The surface that the nanobody covered on this deazaflavin-dependent oxidoreductase, a member of the nitroreductase family from Actinoplanes, was built around a pair of β-strands. Helices flanked the strands, and a short loop rich in proline and glycine lay nearby. The site thus offered backbone groups for hydrogen bonding, charged side chains and patches of nonpolar surface. Every structure and binding outcome described here came from computation, and none was measured.

The target sequence was: MSASERTHRHEAVRQFTKHVLNPAMRKVAGRRHWYAAALHHIGRTSGRAYLTPVVAEPVPGGFIIPMPYGTGVDWLGNLRAAGRGTIDLHGRRSTITGFQVIGPDVALPRVRPARRRVWRRLNVKEFLYADAVQDS

The starting nanobody, 113 residues long, was: DVQLVESGGGLVQPGGSLRLSCAASESIFRRYSLAWYRQGPGEQRELVAVISSRGNALYADSVKGRFTISRDNAKNMVYLLMSNLRPEDTAVYYCNRGLAAPWGQGTQVTVSS

Co-folded model of the target and the binder:
Amino acid sequence: MSASERTHRHEAVRQFTKHVLNPAMRKVAGRRHWYAAALHHIGRTSGRAYLTPVVAEPVPGGFIIPMPYGTGVDWLGNLRAAGRGTIDLHGRRSTITGFQVIGPDVALPRVRPARRRVWRRLNVKEFLYADAVQDS
Amino acid sequence: DVQLVESGGGLVQPGGSLRLSCAASESIFRRYSLAWYRQGPGEQRELVAVISSRGNALYADSVKGRFTISRDNAKNMVYLLMSNLRPEDTAVYYCNRGLAAPWGQGTQVTVSS
Repeated sequence: MSASERTHRHEAVRQFTKHVLNPAMRKVAGRRHWYAAALHHIGRTSGRAYLTPVVAEPVPGGFIIPMPYGTGVDWLGNLRAAGRGTIDLHGRRSTITGFQVIGPDVALPRVRPARRRVWRRLNVKEFLYADAVQDS
Repeated sequence: DVQLVESGGGLVQPGGSLRLSCAASESIFRRYSLAWYRQGPGEQRELVAVISSRGNALYADSVKGRFTISRDNAKNMVYLLMSNLRPEDTAVYYCNRGLAAPWGQGTQVTVSS
């Protein structure tokens, strides 16, 4: 990773940590009128339930979730081990599965223009695609 | 663990078409999105297309409009229909369920006159 790429990743991490991944966000993520989603996942070792605030962009059939911290985050490992998770967004709950790590060339055309511009400017390199499965 | 089998590669002329097949076990097919990746000579493996368990497709810019990913639920098959092939599409193509799943042997596609 070049020095320029490290600088962009560091800024993306700073911005996401400031606005999304923080203790206060855990109280409001997933609410009807709030921008951050609540990602529910089960610890692969502990078996405990966790809630991680994320940005989740609704797309046909599922969600695209930016991963500014890279793919080594615990919540992705937990989703992989369980094969499923839950997202609360705008007061609605969805079961998610079918996880694929995708790049910006695949993700950004599906994302609304305002978010696309922000994520491109922050040079987010990895995204998670998650298939939304309707609970029945 | 080796539950995905790629086939259908071959030698094709520029402008030609080819259909790749990915056979999956029922459990993988029903539970995971499946994706085609490719790796050209000296290149890193790159995502080509994804199809969700519900049939929604995503494509890399380099193949959009030329490749179509599809699924046949009765046969537990995923296909990649490649049209208007170009020399830069030459690669080994892999089918994968993502999230660090093991890679299969792949199927070679060579686009040459």

Residues were numbered sequentially along each chain, without an antibody numbering scheme. At the outset, the nanobody's CDR1 and CDR3 loops formed hydrogen bonds along the target strand running from Thr97 to Ile102. CDR2 reached the strand bearing Tyr129 and Asp131, the helix bearing Val106 and Arg110, and the loop at Pro60. From the framework, the binder's Tyr37 hydrogen-bonded to target Gln100, and its Leu47 rested on target Ile102 and Val106. Each step made a replacement in the template, meaning the best design up to that point, and was judged against it.

The first step, S52T, added a methyl group to Ser52 in CDR2, a residue that only grazed the target's Tyr129 and Asp131. Predicted binding was weaker, and the starting design remained the template. The threonine did settle against Tyr129, but closer contact is not always favorable contact. Its branch, right next to the backbone, may have crowded the place where the loop approached the target strand.

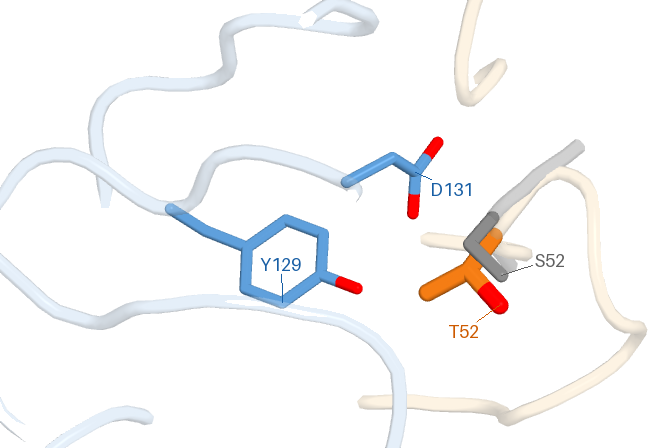
S52T beside target Tyr129 and Asp131, with the old side chain in gray, the new one in orange and the target's residues in blue. These views use one predicted model apiece and draw its polar contacts as dashes; the text goes by what most predictions agree on, which may be fewer bonds.

Next door in CDR2, Ser53 had a backbone-mediated hydrogen bond with target Asp131, and S53E put a glutamate in its place. The variant ranked far lower and was set aside. No reliable arrangement of the complex emerged, so its contacts could not be read. A plausible cause was repulsion between the new carboxylate and that of Asp131, perhaps compounded by the longer side chain.

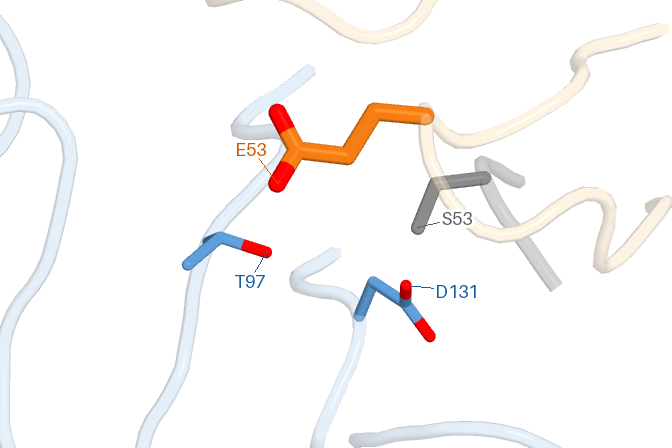
S53E with target Thr97 and Asp131.

S52Y returned to the binder's Ser52, with its faint contact to target Tyr129 and Asp131, and installed an aromatic ring. Computed binding went down sharply, and the model could not place the nanobody with any certainty. Together with the milder loss for threonine, this suggested a tight space in which the penalty grew with the size of the side chain.

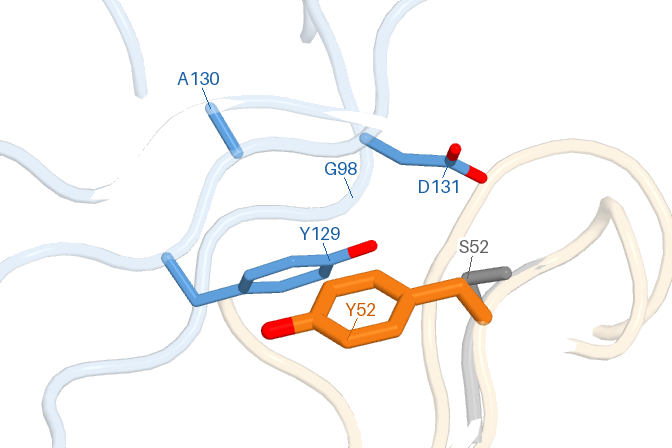
S52Y laid onto the template's pose, with target Gly98, Tyr129, Ala130 and Asp131.

In CDR3, the binder's Arg97 was linked to target Gln100 by a hydrogen bond involving the backbone. Replacing it with tyrosine, R97Y, was predicted to be harmful. The bond disappeared, and the tyrosine merely brushed target Gly98 and Gln100. Farther along the loop, the binder's Leu99 gained contact with target Val101, and its Ala100 with target Arg80. CDR3 appeared to have shifted, with the new packing a poor exchange for its tie to the strand. The template kept its arginine.

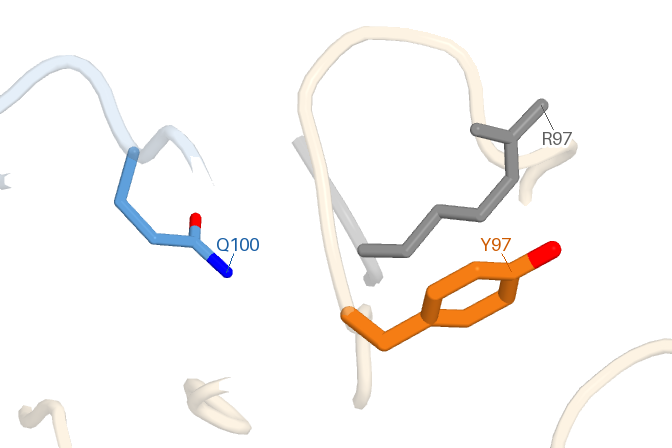
R97Y next to target Gln100.

The following step, S33Y, concerned CDR1. There Ser33 hydrogen-bonded to the backbone of target Gly98 and had a further, backbone-mediated bond with target Gln100. The variant was predicted to bind much worse and yielded no trustworthy complex. A serine close enough to reach the target's main chain probably occupied a space far too shallow for a tyrosine ring.

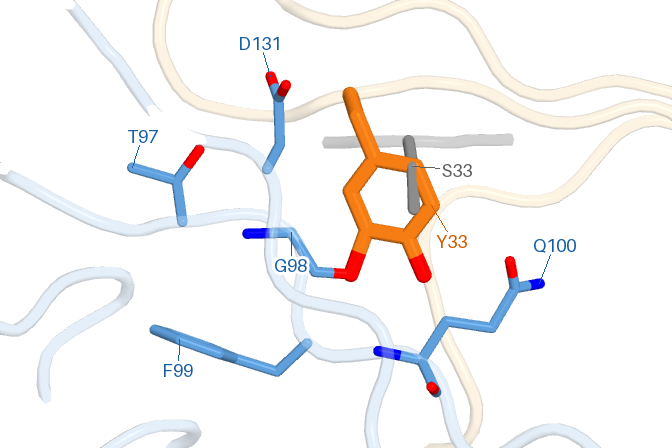
S33Y along target Thr97, Gly98, Phe99 and Gln100, with Asp131 also drawn.

S33N exchanged the same serine, the partner of target Gly98 and Gln100, for asparagine, which is polar and only moderately larger. Predicted binding was again far weaker, with no well-defined binding position, and Ser33 stayed. An ability to form hydrogen bonds was evidently not enough. Both replacements at this site were consistent with a need for a very short side chain.

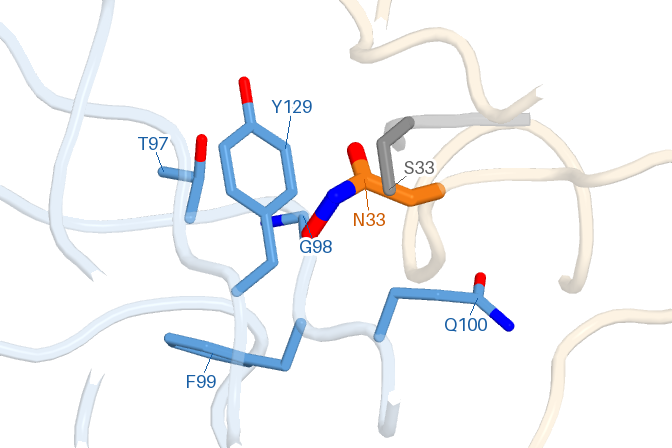
S33N with target Thr97 to Gln100 and Tyr129.

Leu99 of CDR3 lay against the target's Phe99 and the helical residues Leu76 and Arg80. Its replacement by histidine, L99H, was predicted to be harmless but brought no gain, so it was not retained. The histidine rested on target Gly83 instead, while the binder's Ser33 picked up packing with target Asp131 and its Tyr37 with target Gln100. Either the leucine's contacts contributed little, or the rearranged ones made up for them.

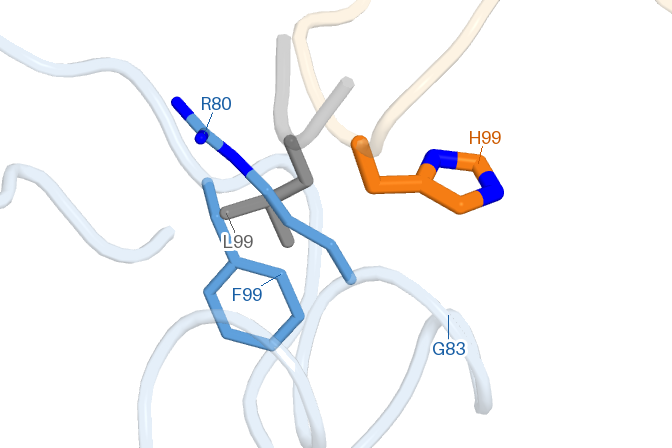
L99H with target Arg80, Gly83 and Phe99, the old binder laid onto the new pose.

N56S shortened Asn56 in CDR2, which leaned on Pro60 in the target's loop. Computed binding stayed about level, and the template was unchanged. The serine kept the contact with Pro60 and added a hydrogen bond to its backbone. Such a bond can be worth little on balance, because both partners must give up bonds to water to form it.

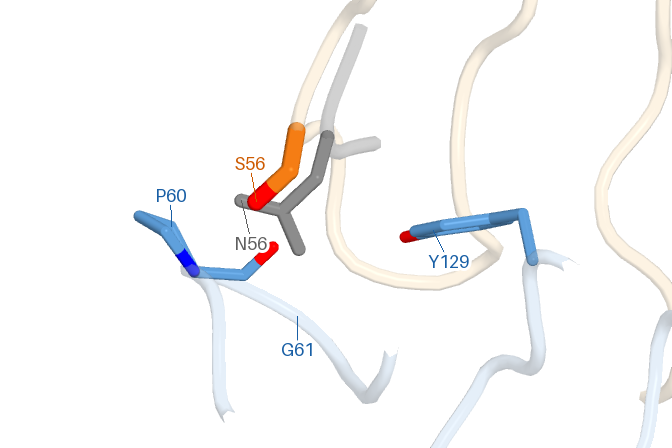
N56S near target Pro60, Gly61 and Tyr129.

The adjacent CDR2 residue, Ala57, had a backbone-mediated hydrogen bond with target Arg110. With lysine there, in A57K, the design ranked lower and was dropped. The bond survived, so the contacts alone did not explain the loss. One possibility was that a positive side chain was unwelcome so near the positive arginine.

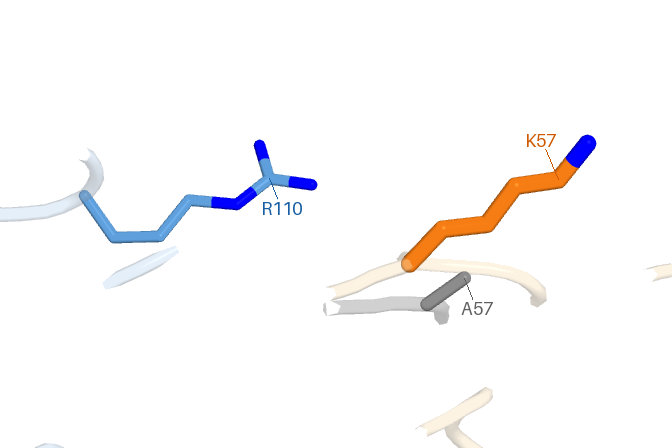
A57K beside target Arg110.

Leu58, also in CDR2, nestled among the target's Val106, Arg110 and Tyr129, where helix met strand. L58I swapped it for its isomer, and predicted binding was weaker. The isoleucine touched the same residues and was similarly hydrophobic, which left shape as the likely difference. Branching one carbon nearer the backbone may have made it fill the recess less well.

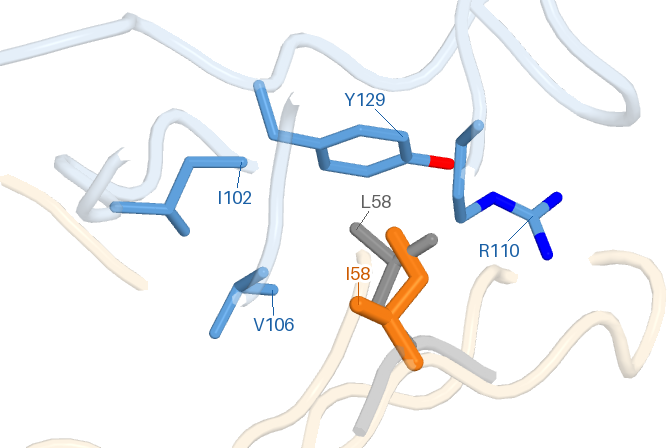
L58I among target Ile102, Val106, Arg110 and Tyr129.

R54F removed the long, charged side chain of Arg54, a CDR2 residue that hydrogen-bonded to the backbone of target Ala132. The replacement was predicted to be very harmful, and the position of the nanobody became uncertain. Phenylalanine has no side-chain donor to offer a backbone carbonyl, and its rigid ring cannot bend along a surface as arginine can. Either shortcoming could have been responsible.

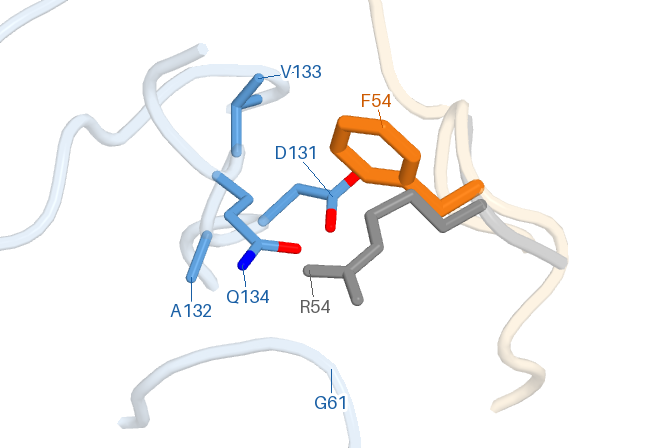
R54F laid onto the template's pose, with target Gly61 and Asp131 to Gln134.

Another arginine, Arg31 in CDR1, was joined to target Thr97 by a hydrogen bond involving the backbone. R31L made it a leucine, and the variant ranked about level with the template, which stayed in place. The bond was gone, and the leucine made only glancing contact with target Thr97 and Asp131. Neither that bond nor the positive charge seemed essential to the predicted complex.

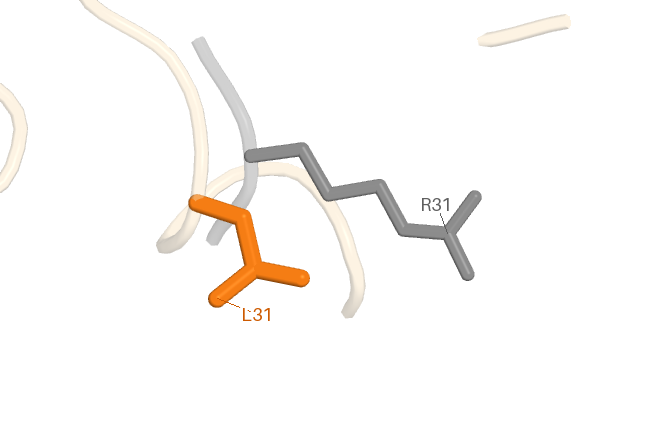
R31L, with the old binder laid onto the new pose and no target residue close enough to be drawn.

L58D brought a negative charge to the binder's Leu58 site, between target Val106, Arg110 and Tyr129. Computed binding fell steeply, and no dependable model of the complex resulted. Although aspartate can in principle pair with arginine, the leucine had probably been using the nonpolar stem of Arg110, along with the valine and the tyrosine ring. A carboxylate in such surroundings would shed water and get little in return.

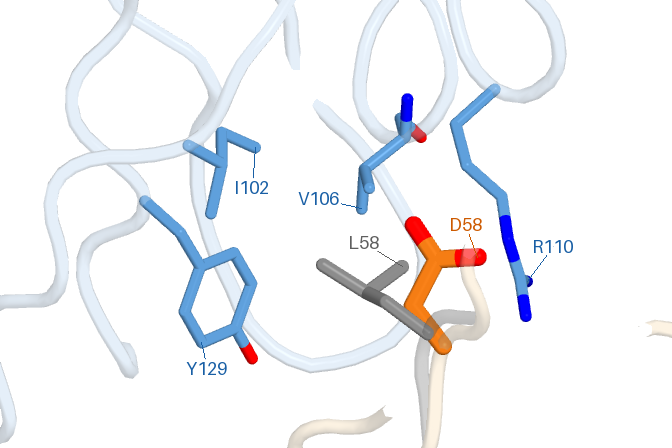
L58D laid onto the template's pose, with target Ile102, Val106, Arg110 and Tyr129.

S53Y placed a large, uncharged side chain at Ser53, the CDR2 residue bonded to target Asp131. The variant was predicted to bind worse and was not kept. The backbone-mediated bond persisted, and the ring found no new partner. Tyrosine cost less than glutamate had, which suggested that the position accommodated bulk with some difficulty and an acidic group with much more.

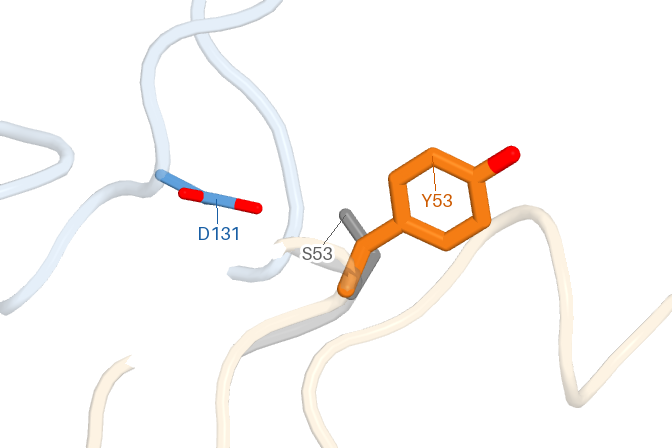
S53Y next to target Asp131.

In L58R, the binder's Leu58 gave way to arginine at its contact with target Val106, Arg110 and Tyr129. This design ranked much lower, and the model found no convincing way to seat it. The long side chain would have carried a positive charge into a largely nonpolar recess bordered by Arg110. Neither sign of charge had suited the site, and the starting sequence was still the template.

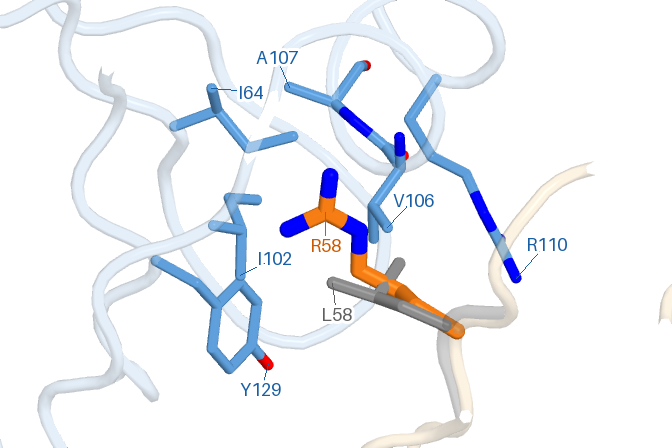
L58R laid onto the template's pose, with target Ile64, Ile102, Val106, Ala107, Arg110 and Tyr129.

N56F substituted an aromatic ring for the amide of Asn56, the CDR2 residue resting on target Pro60. Predicted binding was stronger, and this variant became the template. The phenylalanine covered both Pro60 and Gly61, and the binder's Val50 came into contact with target Gln100. Proline offers a nonpolar face and glycine leaves its backbone uncovered, so the pair makes a natural seat for a flat ring. Since serine had made no difference despite its extra hydrogen bond, covering nonpolar surface was probably what counted here.

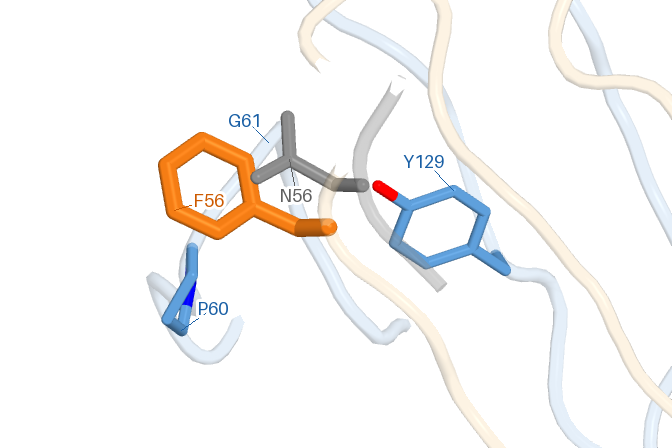
N56F with target Pro60, Gly61 and Tyr129.

In the new template, the binder's Ser52 pressed against target Tyr129, and S52G removed its side chain altogether. Computed binding went up, and the design carrying N56F+S52G took over as the template. The glycine only skimmed Tyr129 and Asp131. Elsewhere, the binder's Arg31 no longer lay close to the like-charged target Arg84, and its Arg54 lost packing against target Gly61. Relief of that repulsion may have helped, but the series at position 52 pointed to room as the common factor: tyrosine had cost much, threonine less, and glycine gained. Glycine may also have let the loop bend more comfortably, though it was tested only alongside Phe56.

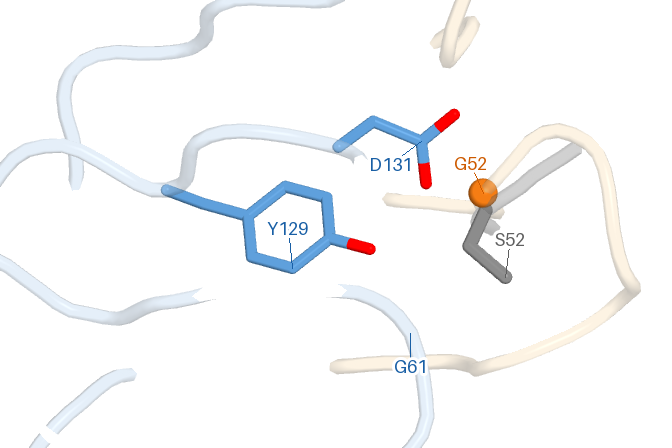
S52G near target Gly61, Tyr129 and Asp131.

L58F enlarged the binder's Leu58, still lodged among target Val106, Arg110 and Tyr129, while keeping it hydrophobic. The variant was predicted to bind far worse, and the template retained leucine. The ring reached the same target residues, but the surrounding contacts changed. The binder's Phe56 lost touch with target Val59 and Arg110, and its Val50 with target Gln100. A new backbone-mediated bond from binder Ser33 to target Asp131 and renewed packing of binder Arg54 on target Gly61 did not compensate. The larger ring had probably pushed its neighbors out of position.

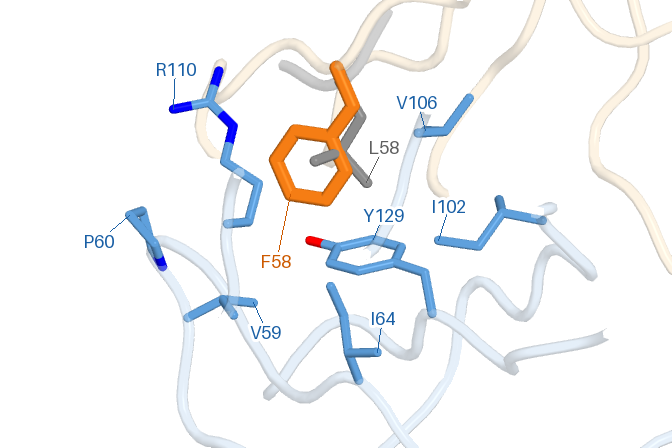
L58F with target Val59, Pro60, Ile64, Ile102, Val106, Arg110 and Tyr129.

The best design overall was therefore N56F+S52G, which ranked far higher than the starting nanobody and had a confidently modelled interface. Its sequence was: DVQLVESGGGLVQPGGSLRLSCAASESIFRRYSLAWYRQGPGEQRELVAVIGSRGFALYADSVKGRFTISRDNAKNMVYLLMSNLRPEDTAVYYCNRGLAAPWGQGTQVTVSS

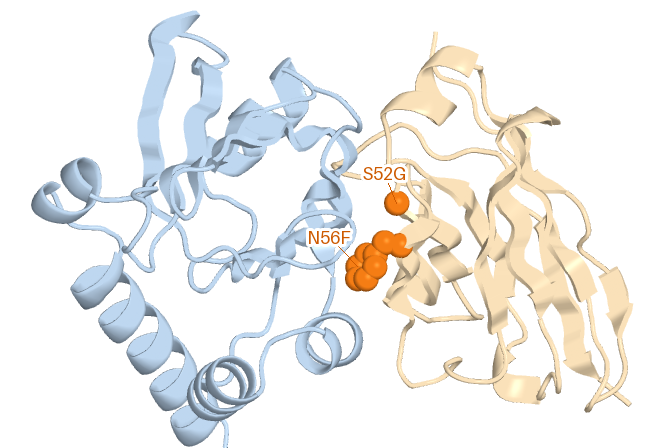
The whole final complex, with the target in pale blue, the binder in pale orange and the side chains that differ from the start as orange spheres.

Against this target, the predictions favored a nonpolar patch on CDR2 supported by hydrogen bonds to the strands. An aromatic ring at binder position 56 suited the Val59–Pro60–Gly61 loop, and in the final model it also reached target Arg110 and Tyr129. Beside it, position 58 called specifically for leucine to fit among target Val106, Arg110 and Tyr129, with a different branching, a larger ring and either charge all disfavored. The binder's Leu47 and Val50 extended this packing, although neither was varied.

Near the strands, the predictions favored small side chains: glycine at binder position 52 and serine at 33 and 53. Ser33 ended up packed against target Gly98, Tyr129 and Asp131, while Ser53 hydrogen-bonded to Asp131. Arginine was preferred to an aromatic ring at binder position 54, where it finally bonded to the backbone of target Pro60 and Gly61, and at 97, where it joined the binder's Tyr37 and Asn96 in holding target Gln100. Binder positions 31 and 99 tolerated the replacements tried. The features to avoid, by these predictions, were added bulk against the strands, an acidic side chain facing target Asp131, a basic one beside target Arg110, and the loss of the polar anchors at binder positions 54 and 97.